The binder covers a mixed surface on a bacterial response regulator. A helix presents an exposed hydrophobic patch, and beside it a short strand, its flanking loops and another helix offer acidic side chains and accessible backbone. The binder, a 67-residue miniprotein, lies across this surface with its second and third helices.

Target sequence: MTMEETDQLSKALVIDSNPDDRGLLEEILHEYGYQVKGVEEIHEAAPLIKAEDFSLIISEFEFPTSDKIEILDLTRHLGSKAKVVLIAPHMRVETYIKALARGAFDCIDKSLEKSALREIIGATGKSIPVRKGLRISV

Starting binder sequence: NRRLDREFERAFDETMALIDRLGDERLRDAYRRRLERIFRRAERRGPFAEAIEQFRELAGYVRRALA

Every structure and every verdict on binding here comes from computation, with no experiment behind it. Each mutant is compared with the parent sequence, meaning the best design up to that point.

Y31K, in the binder's second helix, is predicted to bind far worse. Tyr31 rests against the target's Tyr96, Ile97 and Leu100, the heart of the hydrophobic patch. With lysine there, no reliable binding arrangement emerges, probably because a flexible, charged side chain is a poor replacement for a broad ring on a nonpolar surface.

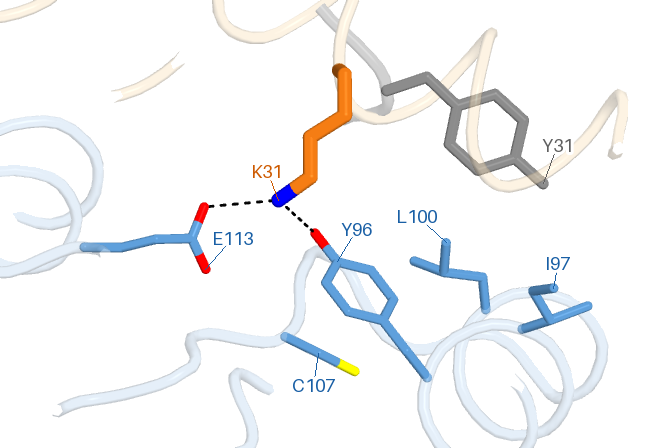
Y31K near the target's Tyr96, Ile97 and Leu100, with the old side chain gray, the new one orange and target residues blue. The close-ups each come from a single predicted structure, whose polar contacts are dashed; a bond that most other predictions lack is treated as absent in the text.

R33K with R40F, both in the second helix, brings a large predicted loss. Arg33 forms a salt bridge with the target's Asp106 and lies along Phe105, Glu119 and Ala123, while Arg40 pairs with Glu119. The mutant docks differently: Lys33 meets Leu100 and the backbone of Phe105, and Phe40 finds Ile136. Losing the charge pairs may unseat the helix, though the substitutions cannot be judged separately.

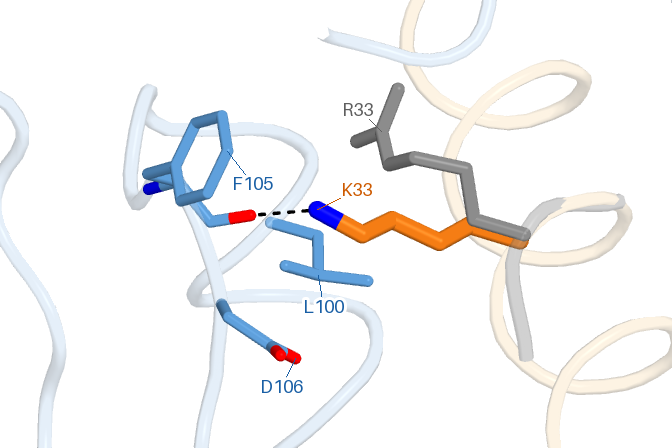
R33K with the target's Leu100, Phe105 and Asp106, the old binder overlaid on the new pose.

The R34Q mutant is expected to be a stronger binder. In the second helix, Arg34 touches the target's Tyr96 and hydrogen-bonds to the backbone of Met91. Glutamine keeps only the Tyr96 contact, but the binder's third helix gains ground, with Gln54 reaching Val93 and Leu58 reaching Ile97. A shorter, neutral side chain may let that helix settle closer. R34Q joins the parent sequence.

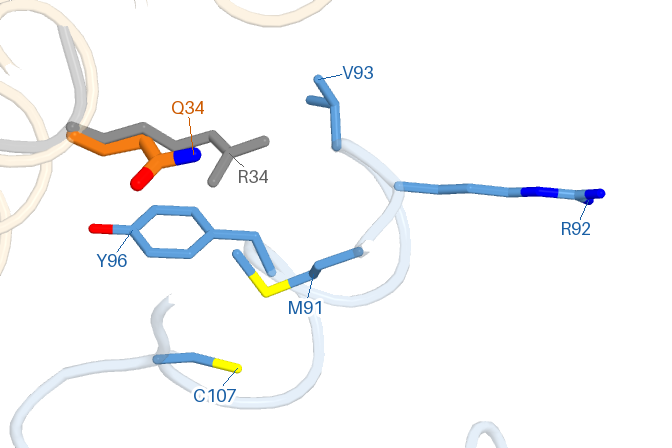
R34Q beside the target's Met91, Val93 and Tyr96.

R33Y is a much poorer predicted binder, and the model cannot place it on the target with confidence. This substitution tests Arg33 alone. Tyrosine cannot form its salt bridge to the target's Asp106, and a rigid ring may fit badly where the flexible arginine runs past Phe105 and Glu119.

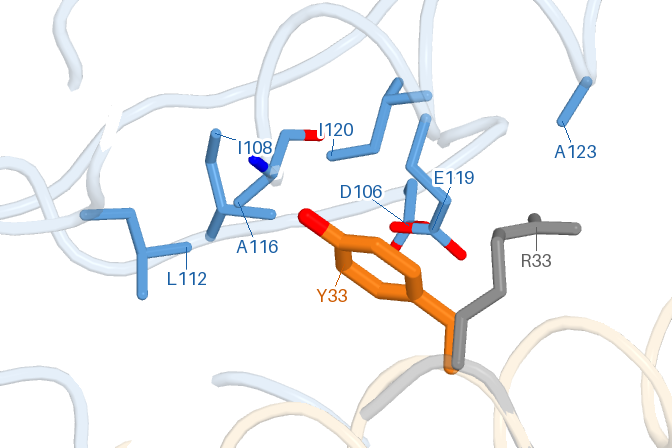
R33Y overlaid on the earlier design's pose, near the target's Asp106, Glu119 and Ala123.

R26K leaves predicted binding about the same. Arg26, early in the second helix, donates hydrogen bonds to the backbone of the target's Leu100 and Ala104, whereas lysine makes no lasting contact. These bonds at the rim seem to add little, perhaps because water satisfies the same groups. The parent keeps its arginine.

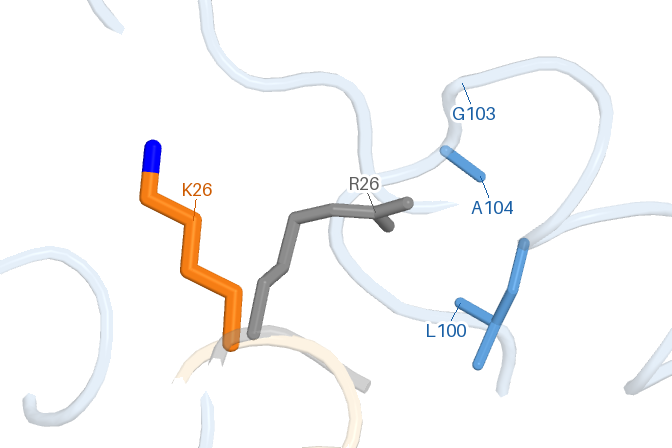
R26K near the target's Leu100, Gly103 and Ala104.

Combining R37K and Y61W has a strongly negative predicted effect. Arg37, in the second helix, bridges the target's Asp106 and Glu119 and touches Ile108. Lysine keeps Asp106 and reaches Ile120 and the Cys107 backbone, but loses Glu119. In the third helix, Trp61 retains Tyr61's contacts with Glu94 and Ile97 but not Val93. The binder shifts, and although its Gln34 gains a hydrogen bond to Asp106, Ala30 and Tyr31 let go of the target's Tyr96, and Arg33 of Ala123. Either substitution could be responsible.

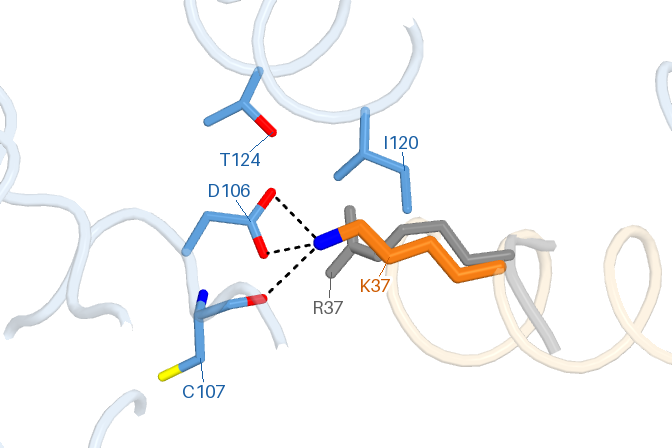
R37K with the target's Asp106, Cys107 and Ile120, the old binder overlaid on the new pose.

R33K together with Q34V is expected to be a far weaker binder. No dependable complex is modelled, so the new contacts are unknown. Lysine keeps the charge of Arg33 but lacks the flat guanidinium group that engages the target's Asp106. Valine, replacing Gln34 beside the target's Tyr96, is branched close to the backbone and less comfortable in a helix. Both are plausible causes.

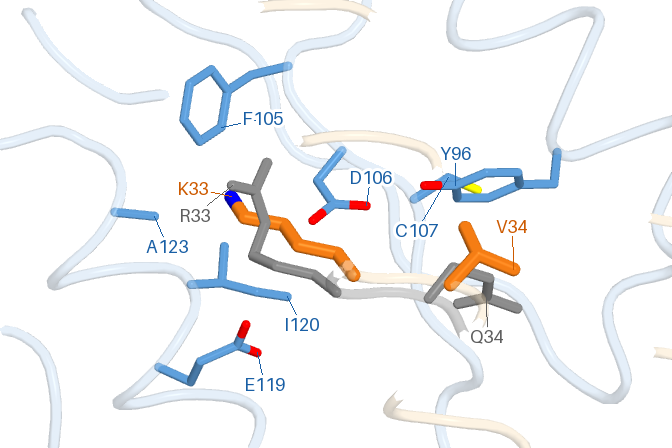
R33K and Q34V overlaid on the earlier design's pose, near the target's Tyr96, Phe105 and Asp106.

E36R with P47D yields a predicted gain. Glu36, in the second helix, has no steady partner and in the starting design sits near the like charge of the target's Glu119. Arg36 forms a salt bridge with that residue, and the binder's Arg37 picks up a hydrogen bond to the target's Cys107 backbone. Loop position 47 stays clear of the target as either proline or aspartate. Charge reversal is the likelier explanation, though it is not tested alone. Both substitutions are carried forward.

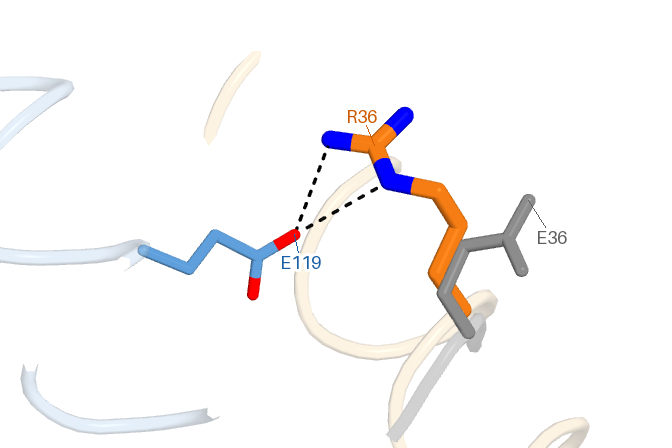
E36R and the target's Glu119.

For L27M, the predicted effect is neutral. Leu27, near the start of the second helix, leans on the target's Leu100, and methionine, similarly sized and nonpolar, does the same. Leucine stays.

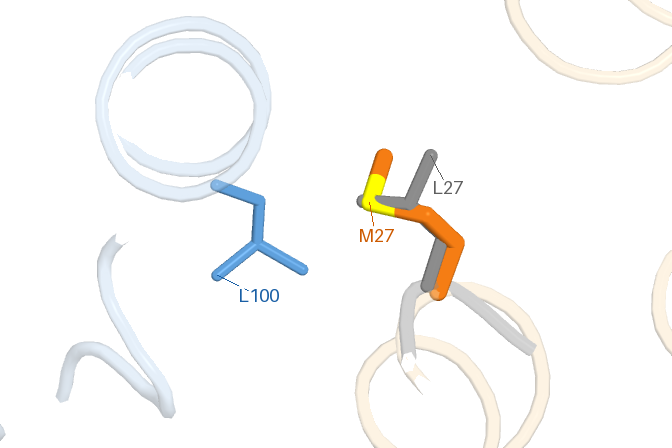
L27M beside the target's Leu100.

L27N is also predicted to bind about as well as the parent. The smaller, polar asparagine only grazes the target's Leu100, and the binder's Arg26 loses its hydrogen bond to that residue's backbone. Such tolerance suggests that this end of the helix contributes little. The parent is unchanged.

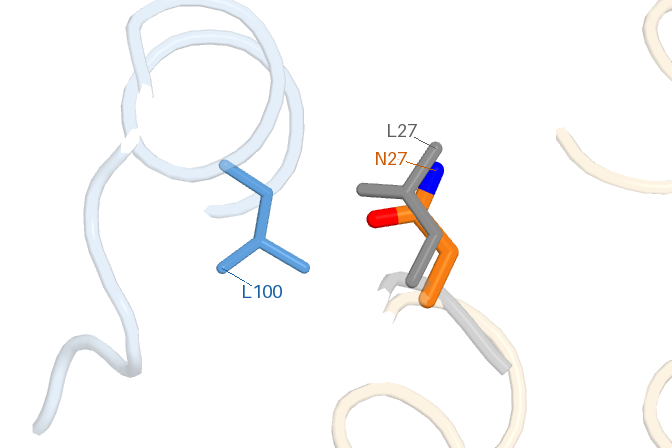
L27N beside the target's Leu100.

The mutant carrying D5Y and L58F is predicted to bind better. Leu58, in the third helix, touches the target's Val93 and Ile97, and phenylalanine extends that coverage to Tyr96. Position 5, in the first helix, has no steady target contact before or after. The binder's Arg37 gives up its contacts with Cys107 and Ile108, so fuller burial of the hydrophobic patch is the plausible benefit, although D5Y may contribute indirectly. Both enter the parent sequence.

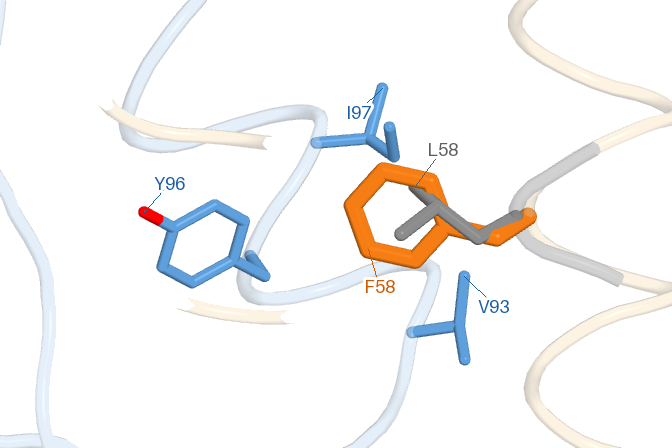
L58F with the target's Val93, Tyr96 and Ile97.

R44Y with E57M makes no appreciable difference to predicted binding. Arg44, late in the second helix, pairs with the target's Glu113, while tyrosine finds no stable partner. In the third helix, methionine touches the target's Val93 just as Glu57 does. The outlying salt bridge may be dispensable, or a small loss and gain may cancel. Neither substitution is kept.

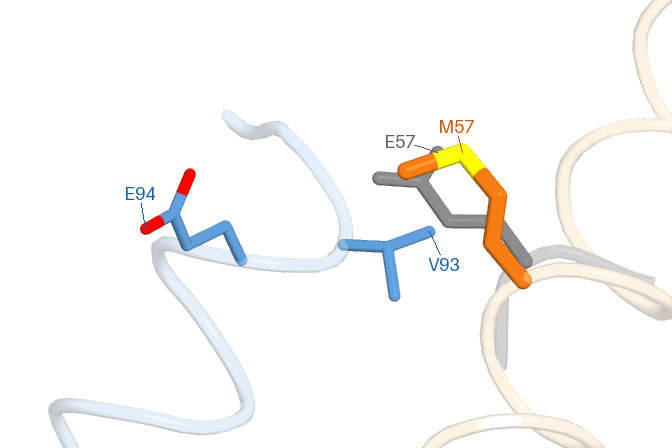
E57M near the target's Val93 and Glu94.

Q34W is a poorer predicted binder. Gln34 touches only the target's Tyr96, whereas tryptophan also reaches Met91 and Val93, and the binder's Arg37 regains its hydrogen bond to the Cys107 backbone. The added contacts do not explain the loss, though the bulky ring may crowd the interface.

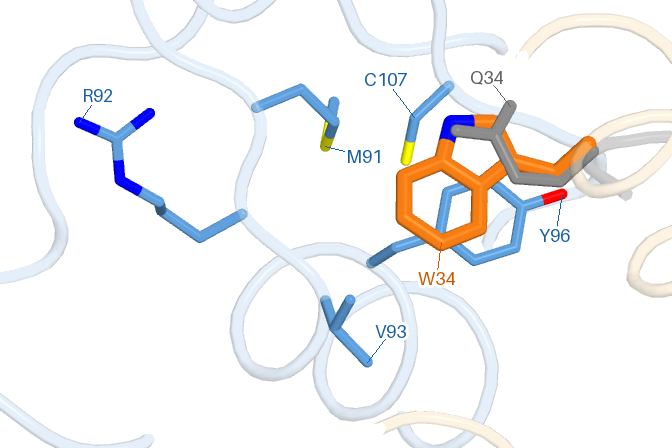
Q34W among the target's Met91, Val93 and Tyr96.

L27N paired with Y61I results in a predicted loss. Tyr61 spans the target's Val93, Glu94 and Ile97, while isoleucine reaches only Ile97. Asn27 again has little hold on Leu100. The binder's Arg26 slips away from Leu100 and Gly103, and its Arg37 gains a contact with Ala116. Since L27N alone is neutral in an earlier parent, the missing ring at position 61 is the likelier cause.

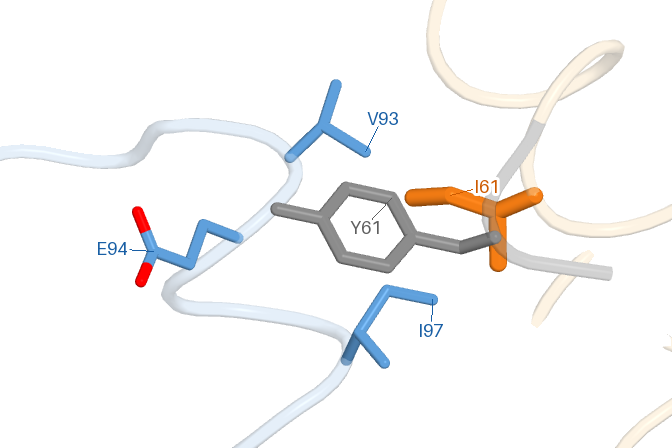
Y61I with the target's Val93, Glu94 and Ile97.

R33H with R37L is predicted to bind much worse. His33 only brushes the target's Asp106, without arginine's salt bridge or its hydrogen bond to the Phe105 backbone. Leu37 keeps Arg37's contact with Ile120 but cannot pair with Asp106 or Glu119. The binder shifts, and its Arg26, Ala30 and Arg44 lose the target's Gly103, Leu100 and Glu113, respectively. Together, the substitutions probably leave the acidic region without the partners that hold the helix in register.

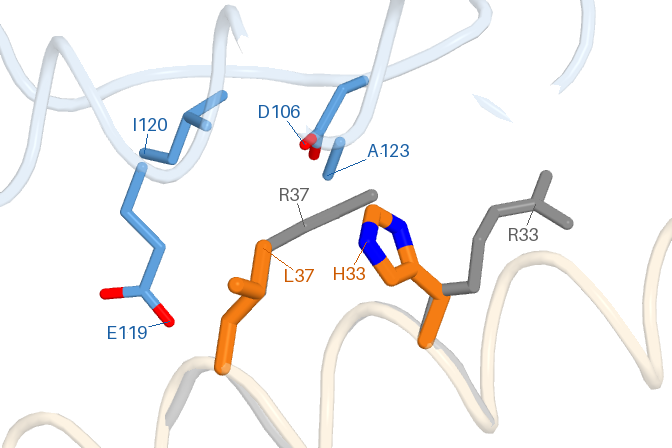
R33H and R37L near the target's Asp106, Glu119 and Ile120, the old binder overlaid on the new pose.

Q34R, which restores the starting residue, is expected to be a weaker binder. Arginine keeps the contact with the target's Tyr96, touches Met91 and hydrogen-bonds to its backbone. Elsewhere, the binder's Arg37 bonds to the Cys107 backbone and Arg26 leaves Gly103. As with tryptophan, the extra contacts bring no predicted benefit, which suggests limited room for large side chains here.

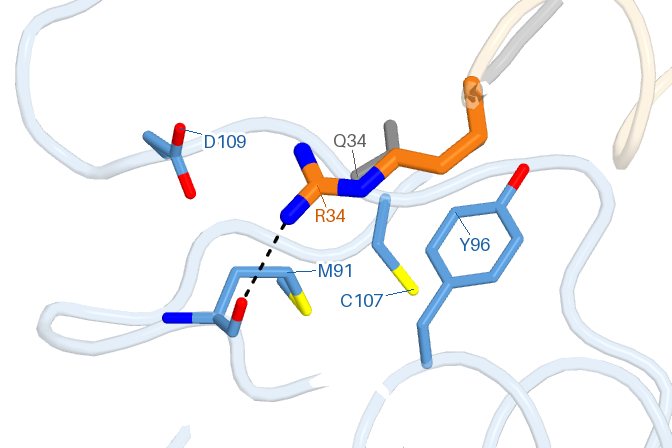
Q34R near the target's Met91, Tyr96 and Cys107.

A30Y with E57W has a large negative predicted effect, and no convincing docked arrangement is found. Ala30, in the second helix, sits against the target's Leu100, close enough for its backbone to hydrogen-bond with Tyr96. A tyrosine probably cannot fit there, although replacing Glu57 with tryptophan beside the target's Val93 could also interfere.

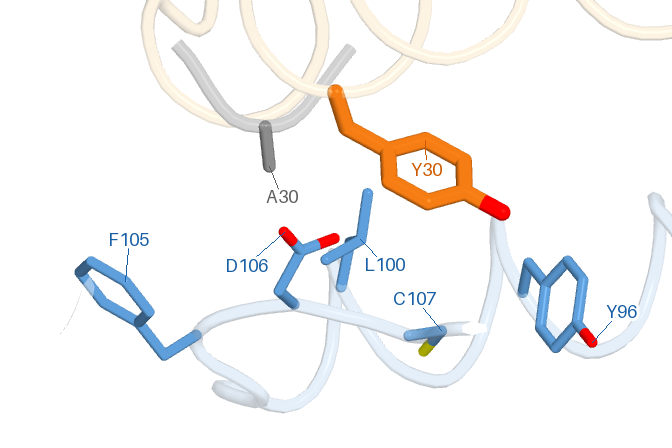
A30Y near the target's Tyr96, Leu100 and Phe105.

The best design carries D5Y, R34Q, E36R, P47D and L58F. It is predicted to bind far better than the starting sequence, and its interface is modelled with confidence. In that model the binder's Arg41 pairs with the target's Asp109, while the Arg36 salt bridge is no longer a steady feature.

Final binder sequence: NRRLYREFERAFDETMALIDRLGDERLRDAYRRQLRRIFRRAERRGDFAEAIEQFREFAGYVRRALA

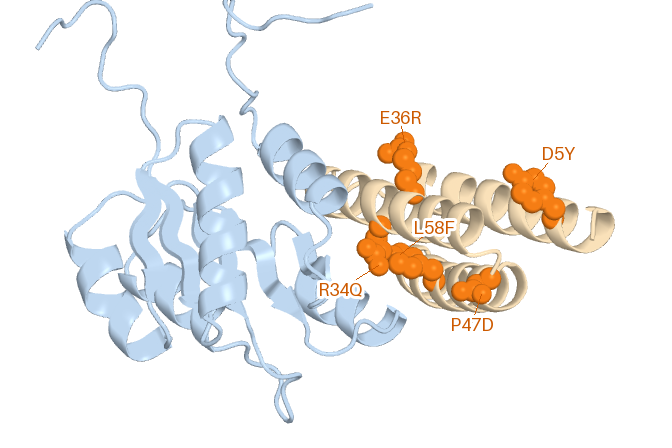
The whole final complex, with the target pale blue, the binder pale orange and side chains that differ from the start shown as orange spheres.

On the target's hydrophobic patch of Val93, Tyr96, Ile97 and Leu100, the predictions favor aromatic cover from binder positions 31, 58 and 61, with the clearest evidence for Tyr31. Between these rings and the charged contacts, they favor glutamine over arginine or tryptophan at 34, and probably a small residue at 30. Facing the target's Asp106 and Glu119, they favor arginine at 33 and, on evidence from paired substitutions only, at 37, with positive charge at 36 and 40 likely helpful. Binder positions 26 and 27, and apparently 44, are more forgiving. The changes to avoid are putting a charge in place of Tyr31, removing the central arginines and adding bulk where the second helix already lies close to the target.